The target was a bacterial transporter, and the binder was a nanobody (VHH) of 124 residues.

Target sequence: MLVSLVVQAQESPIQDNSFLIEEAYNQERGVVQHISVFSHLWKSEDWAYKFTQEWPFPGPARHQLSYDIEILKSGEFSGSGMGLGDLSLNYRYQLLGDGTTRVAFAPRLSLLLPTGRAKLGRGLGATAVQANLPLSVVLGERWVMHVNAGTTIAPRARNEFGDRASVTEYNLGHSFVWLAHSRFNVLLETVWEDTASVVGPDKTERSRALFLSPGIRWAHNFRSGLQIVPGLAMPVGVGSKAGERGLVIYLSFEHPYTR

Starting nanobody: QVQLVESGGGLVQAGDSLTLSCAASGRLPSVKALGWFRQHPGKEREFVASIYWSSDYAYYADSVKGRFTISRDDVKNMVYLQMNSLKPEDTAVYYCAAKEPIRFWNSYFSLFYWGQGTQVTVSS

Predicted structure:
């Protein structure tokens, strides 16, 4: 009965990453997800494209491996151009709950490899370790909240001129998701970042940014089990970043890979 | 929200010296570096010199090393370019620039702010 599958899909929320905020939901057993994100800041002329592929481990599905490949256009005083950013290798553990529970918590540990050219502003110039702590909470029938707290540590980060220093960065964020329809969500995200720049040998200077990002996403489900989720967001800077605006274009494909 | 105003350009003879000034205002704590670029007629802007706002580390294009010196005055929010031993090849519009690095969505972005430019002409 083809009609019964459509009715069941209307009761399940879209469970993808929010645009700026990581959701605490590992992929289900036997399902792989492919994610493309394009981002651009209006005044910067810079852009980034990131491809992520997420794989659950066989077995109880508490373990997830993923990787990020980034291509970006960036500029520094020493030059600008397009090229690879830092490769990310990720492990996420579903410590609490899952996509069917009211509360879920799935800490992530990542290794960032210095594949990007720091001289051209396309990477940290050093191996870095990153951790993020996503928490997801279902609020009643039509709302989901996601919270992130994380850190990135690069002991030998490099600036465009070759100076190195130890860098520790932090992030906090929140995503509030309105489940307007089973195939359509409205999102509001807030991201705060406390970052550091290398400004001389063994010298750093901190920078803080706050962005507020309204967005939408929608899903199309195929009988094969394929789900396609496009999305769009328009982040805006707040406080010290007032006047800055961005564009995020999101596209994910999620499908079974086992029989 | 960062504003940059250049001054001090003009016409000089080859071998002369000239000092350019850049007055910076607005949301300066978000700016990490200031610098000078120049644009020759019909060409793209090229890097000349830069200095970090919070340190004295300065960097120069090869074409100006040893002749130009960049400096700053934190109290007056000024950046200076001392240009010595000027050559006709140094003739250009000189722009003050500021760089605000932003890590946005785990990507590295830079915001650049530009002044209006000041003309430097070096005659033979």
């Amino acid at each position: 009965m083809l009609v019964s599958l459509v009715v069941q899909a209307q009761e399940s929320p879209i469970q993808d990453n929010s645009f700026l905020i990581e959701e605490a939901y590992n992929q289900e057993r036997g399902v792989v997800q492919h994610i493309s994100v394009f981002s651009h800041l209006w005044k910067s002329e810079d852009w980034a494209y990131k491809f992520t592929q997420e794989w659950p481990f066989p077995g109880p599905a508490r373990h997830q491996l993923s990787y990020d490949i980034e291509i970006l256009k960036s500029g520094e005083f020493s030059g600008s151009g397009m090229g690879l950013g830092d490769l990310s290798l990720n492990y996420r553990y579903q410590l609490l709950g899952d996509g069917t529970t009211r509360v879920a918590f799935a800490p992530r540990l990542s290794l960032l490899l210095p594949t990007g050219r720091a001289k051209l502003g396309r990477g940290l110039g050093a191996t870095a370790v990153q951790a993020n702590l996503p928490l997801s909470v279902v609020l009643g029938e039509r709302w989901v909240m996601h919270v992130n707290a994380g850190t990135t540590i690069a002991p030998r980060a490099r600036n465009e001129f070759g100076d190195r220093a130890s860098v520790t960065e932090y992030n906090l964020g929140h995503s509030f998701v309105w489940l307007a329809h089973s195939r359509f969500n409205v999102l509001l995200e807030t991201v705060w970042e406390d970052t550091a720049s290398v400004v001389g040998p063994d010298k750093t200077e901190r920078s803080r940014a706050l962005f507020l990002s309204p967005g939408i996403r929608w899903a199309h489900n195929f009988r094969s089990g394929l789900q396609i989720v496009p999305g769009l967001a328009m982040p805006v800077g707040v406080g010290s970043k007032a006047g800055e605006r961005g564009l995020v274009i999101y596209l994910s494909f999620e499908h079974p890979y086992t029989r | 929200q960062v504003q940059l105003v250049e001054s001090g350009g003009g016409l000089v003879q080859a071998g002369d010296s000239l000092t350019l000034s850049c007055a910076a205002s607005g949301r300066l704590p978000s700016v990490k570096a200031l610098g000078w670029f120049r644009q020759h007629p019909g060409k793209e802007r090229e890097f000349v010199a830069s200095i970090y706002w919070s340190s004295d580390y300065a960097y120069y294009a090869d074409s100006v090393k040893g002749r130009f010196t960049i400096s700053r005055d934190d109290v007056k929010n000024m950046v200076y370019l001392q240009m010595n031993s000027l050559k006709p090849e140094d003739t250009a519009v000189y722009y003050c620039a500021a760089k605000e690095p932003i890590r946005f969505w785990n990507s590295y972005f830079s915001l650049f702010y530009w002044g209006q430019g000041t003309q430097v002409t070096v005659s033979s």

The site spanned strands and loops of the target, combining nonpolar residues (L20, L41, F77, F161, F211) with charged ones (D46, E76, E205, K241). All structures and binding changes came from computational prediction, and none was measured. Numbering runs sequentially along each chain, without an antibody scheme. Swaps always refer to the binder, and each variant was compared with the parent sequence, the best design up to that point.

## F109D

In CDR3, F109 lay against target H40, L41, D46, W47 and A48. F109D produced looser predicted binding than the parent sequence. The aspartate gave up that packing and sat near target D46, probably adding charge repulsion.

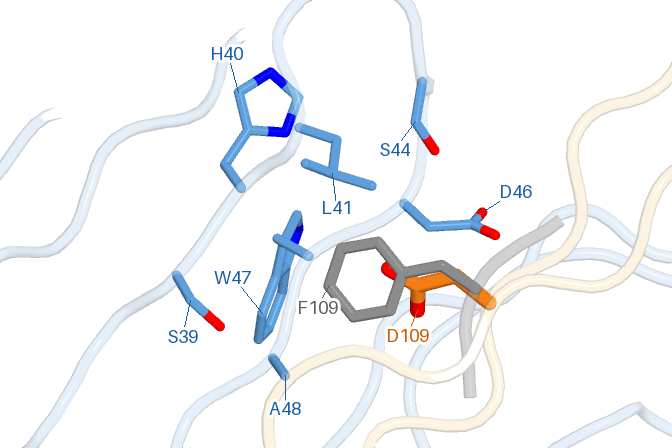
F109D beside target L41, D46, W47 and A48, with the old side chain gray, the new one orange and target residues blue. Dashes in these pictures mark polar contacts in a single prediction; a bond that most other predictions lack is treated as absent in the text.

## L34M

L34 in CDR1 only grazed target F77. With L34M, predicted affinity rose, and the swap was carried forward. Methionine touched F77 just as lightly, and although binder S55 gained packing against target V199, the contacts did not clearly explain the improvement.

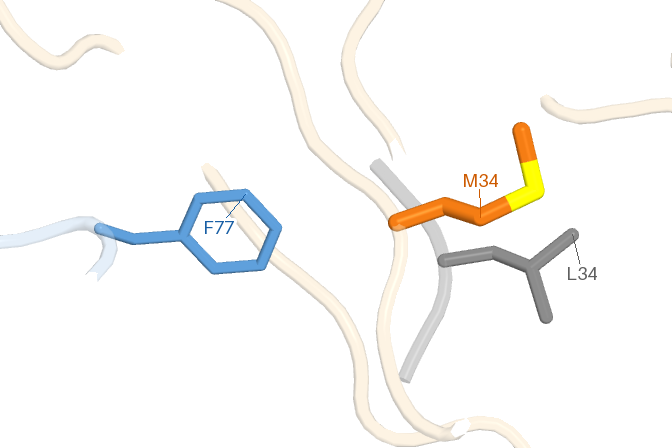
L34M near target F77.

## R27S

R27 in CDR1 hydrogen-bonded to the backbone of target S240. The R27S variant's computed affinity stayed about level, and the parent sequence was retained. Serine made no lasting contact, suggesting that the arginine's bond contributed little.

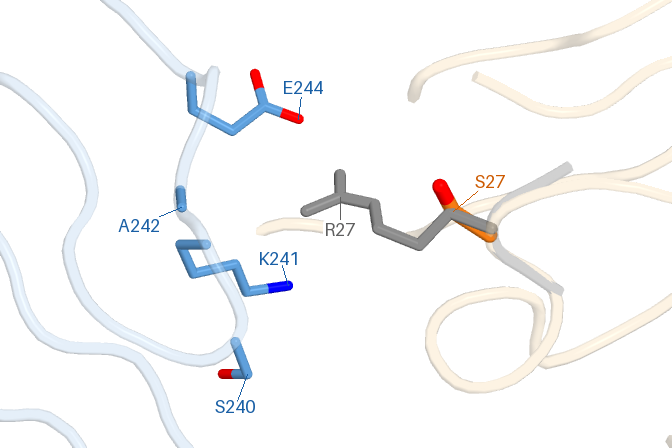
R27S near target S240, K241, A242 and E244.

## F104G/W105I

In CDR3, F104 nestled among target L20, S39, L41, F211, P235 and V248, while W105 contacted F19, L20 and V37 and hydrogen-bonded to the F19 and L20 backbone. Introducing F104G/W105I lowered predicted affinity. Glycine barely reached the target, and I105 lay against F211 and P235 instead. Poorer filling of this nonpolar patch was a plausible cause, though the swaps were not separated.

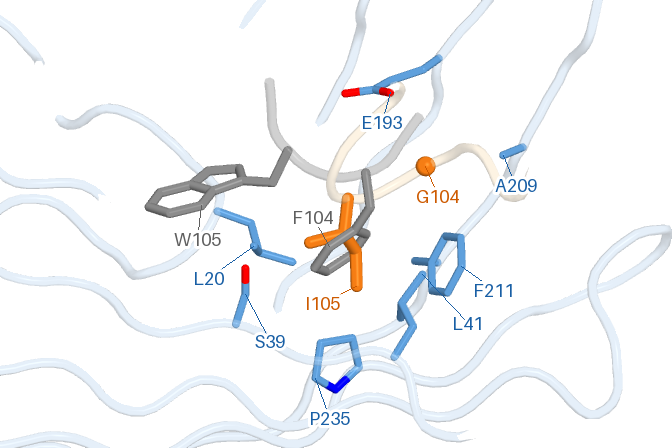
F104G/W105I with target L20, L41, F211 and P235.

## G35F

G35 in CDR1 made only glancing contact with target F77. G35F left the modelled complex about as stable and was not adopted. The new ring packed against F77, but binder A33 and S50 lost their contacts with it, so one interaction apparently replaced others.

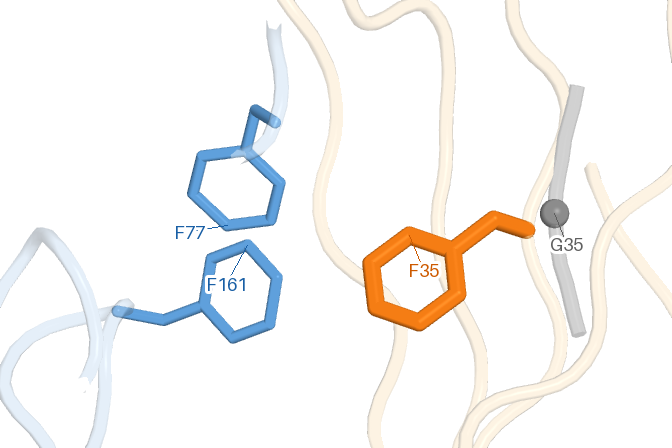
G35F with target F77 and F161.

## Y52S/L111H

Y52 in CDR2 hydrogen-bonded to target N159 and rested on F161 and V199; L111 in CDR3 touched target K43 and S44. Y52S/L111H gave looser predicted binding. H111 stayed against K43 and bonded to its backbone, but S52 scarcely reached the target, and binder S55 lost its hold on V199. Removal of the tyrosine may have dominated, although it was not tested alone.

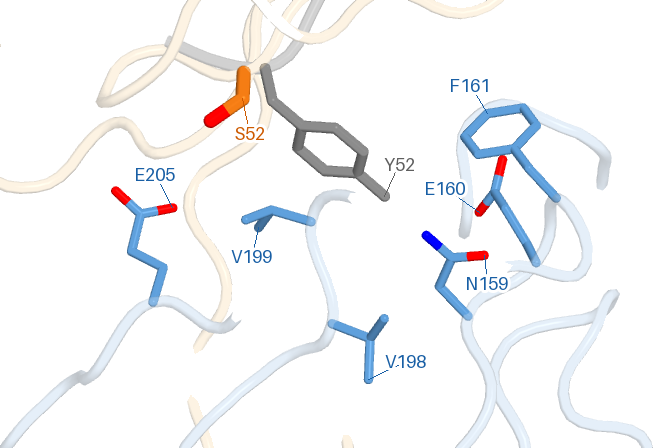
Y52S with target N159, F161 and V199.

## R103Y/Y108R

In CDR3, R103 formed a salt bridge with target E169 and touched T195, while Y108 lay on target L124. With R103Y/Y108R, predicted affinity held, and the parent sequence stood. Y103 kept the T195 contact and hydrogen-bonded to S197, perhaps offsetting the lost salt bridge. R108 merely brushed the surface.

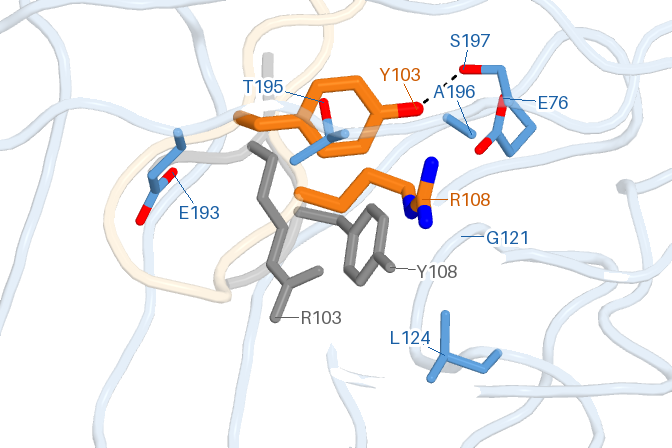
R103Y/Y108R with target G121, L124, T195 and S197.

## A97E/F112K

In CDR3, A97 lightly touched target F77, and F112 covered target G75, E76 and F77. The A97E/F112K variant's computed affinity sank far below that of the parent sequence. Neither new residue held a contact, and binder K99 lost its salt bridge to E76. Replacing nonpolar groups with charges around F77 was probably costly, though each swap's share was unknown.

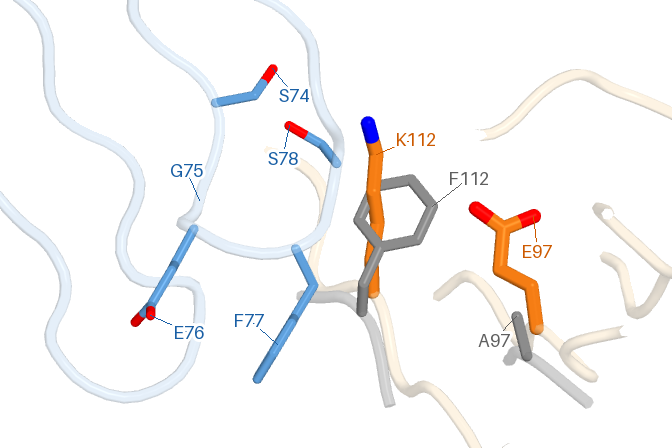
A97E/F112K with target G75, E76 and F77.

## Y59H/F109M

Y59 in CDR2 packed against target F161 and D163 and hydrogen-bonded to the latter; F109 covered target S39 to L41 and D46 to A48. Introducing Y59H/F109M reduced predicted affinity. Histidine retained only F161, and methionine only L41, D46 and W47. Either loss could have mattered, but a preference for phenylalanine at 109 would also fit the F109D result.

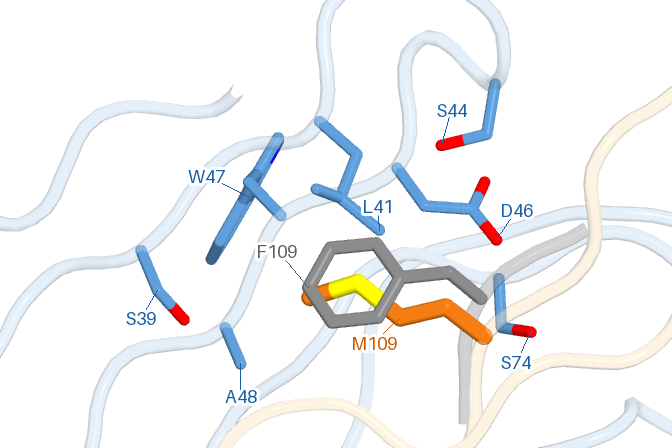
F109M with target S39, L41, D46, W47 and A48.

## K32L/W105K

K32 in CDR1 formed a salt bridge with target E205, and W105 sat against target F19, L20 and V37. K32L/W105K stabilized the modelled complex, and both swaps joined L34M in the parent sequence. L32 packed against S197, V199 and E205. K105 preserved the L20 contact and the bond to the F19 backbone, while binder Y108 gained target R122 and G123. The added packing may have helped, but neither swap could be credited individually.

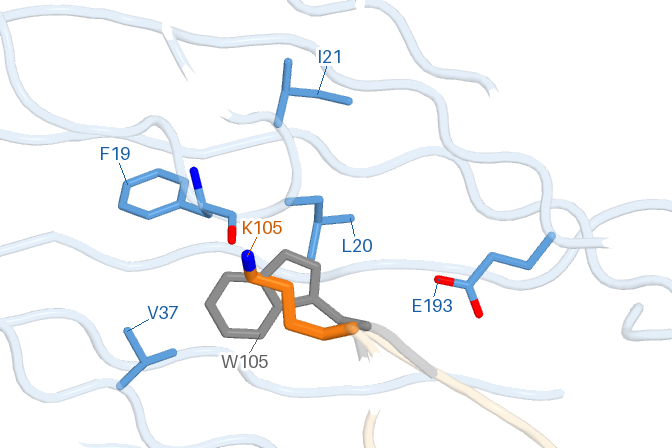
W105K with target F19, L20 and V37.

## K99S/L111N

In CDR3, K99 formed salt bridges with target E76 and E160 and touched F77, while L111 leaned on target K43. K99S/L111N produced roughly equivalent predicted binding and was not kept. S99 retained only the F77 contact. N111, still against K43, hydrogen-bonded to E244 and the S44 backbone, possibly compensating for the missing salt bridges.

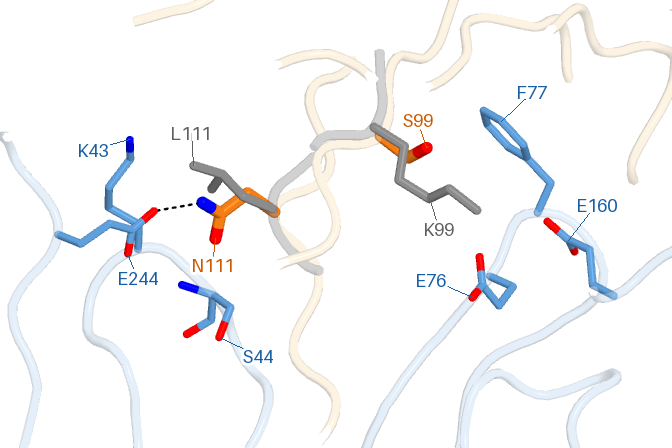
K99S/L111N with target K43, S44, E76, F77, E160 and E244.

## E100P

E100 in CDR3 formed a salt bridge with target K241. With E100P, predicted affinity fell sharply. Proline made no stable contact, and binder A33, F47 and S50 all lost their packing on target F77. These wider losses suggested that proline's constrained backbone had altered the nanobody's fit as well as removing a charge pair.

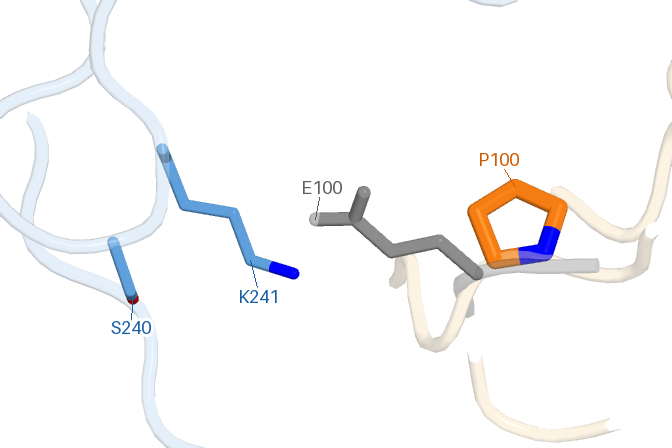
E100P with target S240 and K241.

## R27K/L32N

In CDR1, R27 bonded to the target S240 backbone, and L32 lay against target S197, V199 and E205. The R27K/L32N variant's computed affinity remained about level, so the parent sequence was unchanged. K27 had no persistent contact, and N32 only skimmed the leucine's partners. This agreed with R27S and cast doubt on L32 packing as the source of the earlier gain.

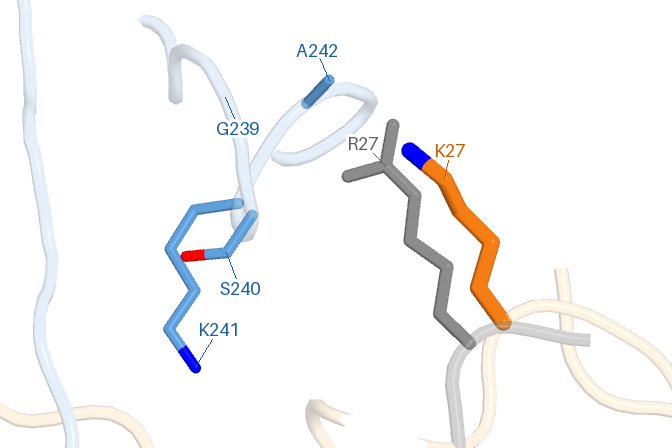
R27K near target G239, S240, K241 and A242.

## Y57E

Y57 in CDR2 rested on target G200, P201 and K203. Introducing Y57E roughly maintained predicted affinity, and the swap was not taken forward. Glutamate kept the G200 contact and formed a salt bridge with K203, apparently an even trade for the ring's packing.

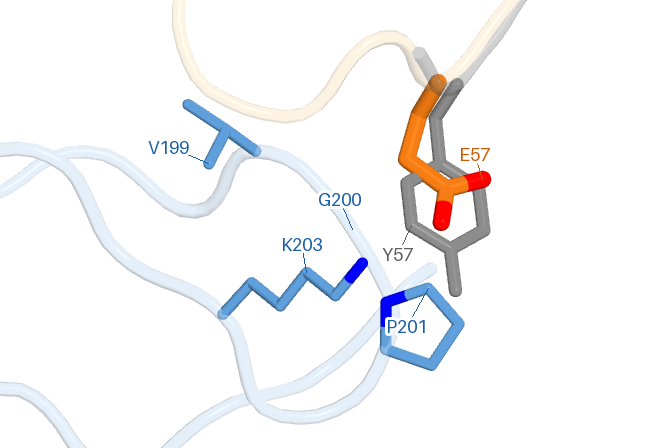
Y57E with target G200, P201 and K203.

## P29D/S30N

Neither P29 nor S30 in CDR1 had a consistent target contact. P29D/S30N stabilized the predicted complex, and both swaps entered the parent sequence. N30 hydrogen-bonded to the target S240 backbone, D29 remained unengaged, and binder Y108 gained a backbone bond to target S74. The new bonds may have contributed, as might the loop freedom gained by removing proline.

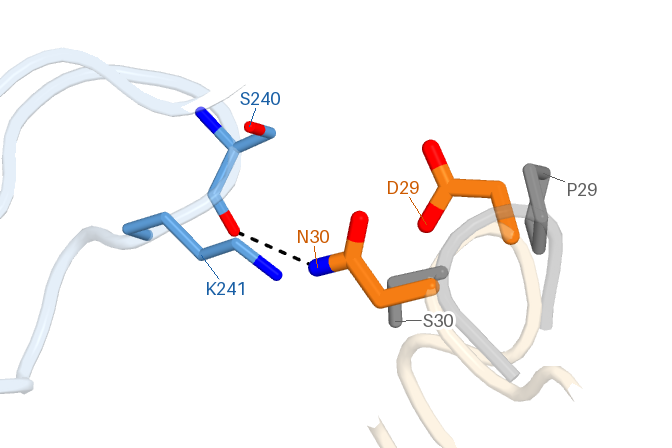
P29D/S30N with target S240 and K241.

## F104L

F104 in CDR3 contacted target L20, S39, L41, F211, P235 and V248. F104L gave about the same predicted binding, and phenylalanine was retained. Leucine still reached L20, F211 and P235. Together with the glycine-containing variant, this suggested that the patch needed nonpolar bulk but not necessarily a ring.

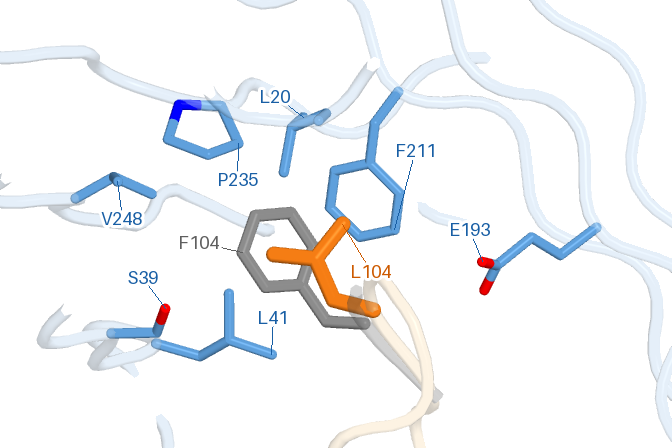
F104L with target L20, L41, F211, P235 and V248.

## Final design and target preferences

The best design carried P29D/S30N/K32L/L34M/W105K. Its predicted binding was far better than that of the starting nanobody, and its interface was modelled with confidence.

Final nanobody: QVQLVESGGGLVQAGDSLTLSCAASGRLDNVLAMGWFRQHPGKEREFVASIYWSSDYAYYADSVKGRFTISRDDVKNMVYLQMNSLKPEDTAVYYCAAKEPIRFKNSYFSLFYWGQGTQVTVSS

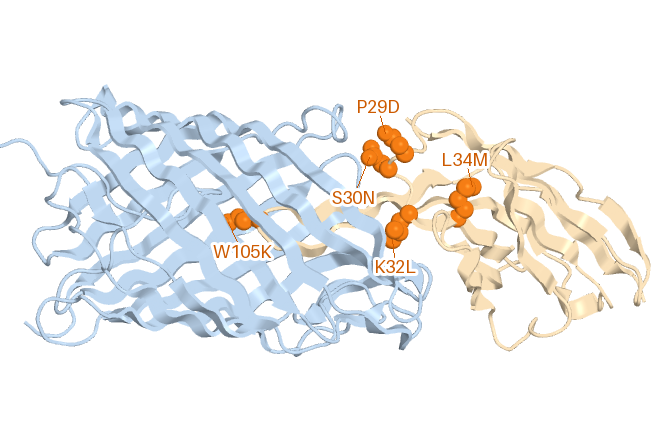
The whole final complex, with the target pale blue, the binder pale orange and side chains that differ from the start as orange spheres.

The predictions favored nonpolar and aromatic cover for the target's hydrophobic surfaces. Binder A33, F37, F47 and F112 surrounded target F77, F109 covered L41 and W47, and phenylalanine or leucine at 104 filled the patch around L20, F211 and P235. Binder Y52 and Y59 combined packing on target F161 with hydrogen bonds to N159 and D163, although their value was inferred only from paired swaps. Glutamate at 100, opposite target K241, was strongly preferred to proline.

Modelled gains came with methionine at binder position 34, leucine at 32 together with lysine at 105, and aspartate at 29 together with asparagine at 30. Positions 27 and 57 tolerated the changes tried, and the salt bridges of K99 and R103 could be lost in variants that added hydrogen bonds. The predictions argued against an acid at 109 beside target D46, charges at 97 and 112 near target F77, proline at 100, and combinations that reduced the large side chains at 52 or 104 to serine or glycine.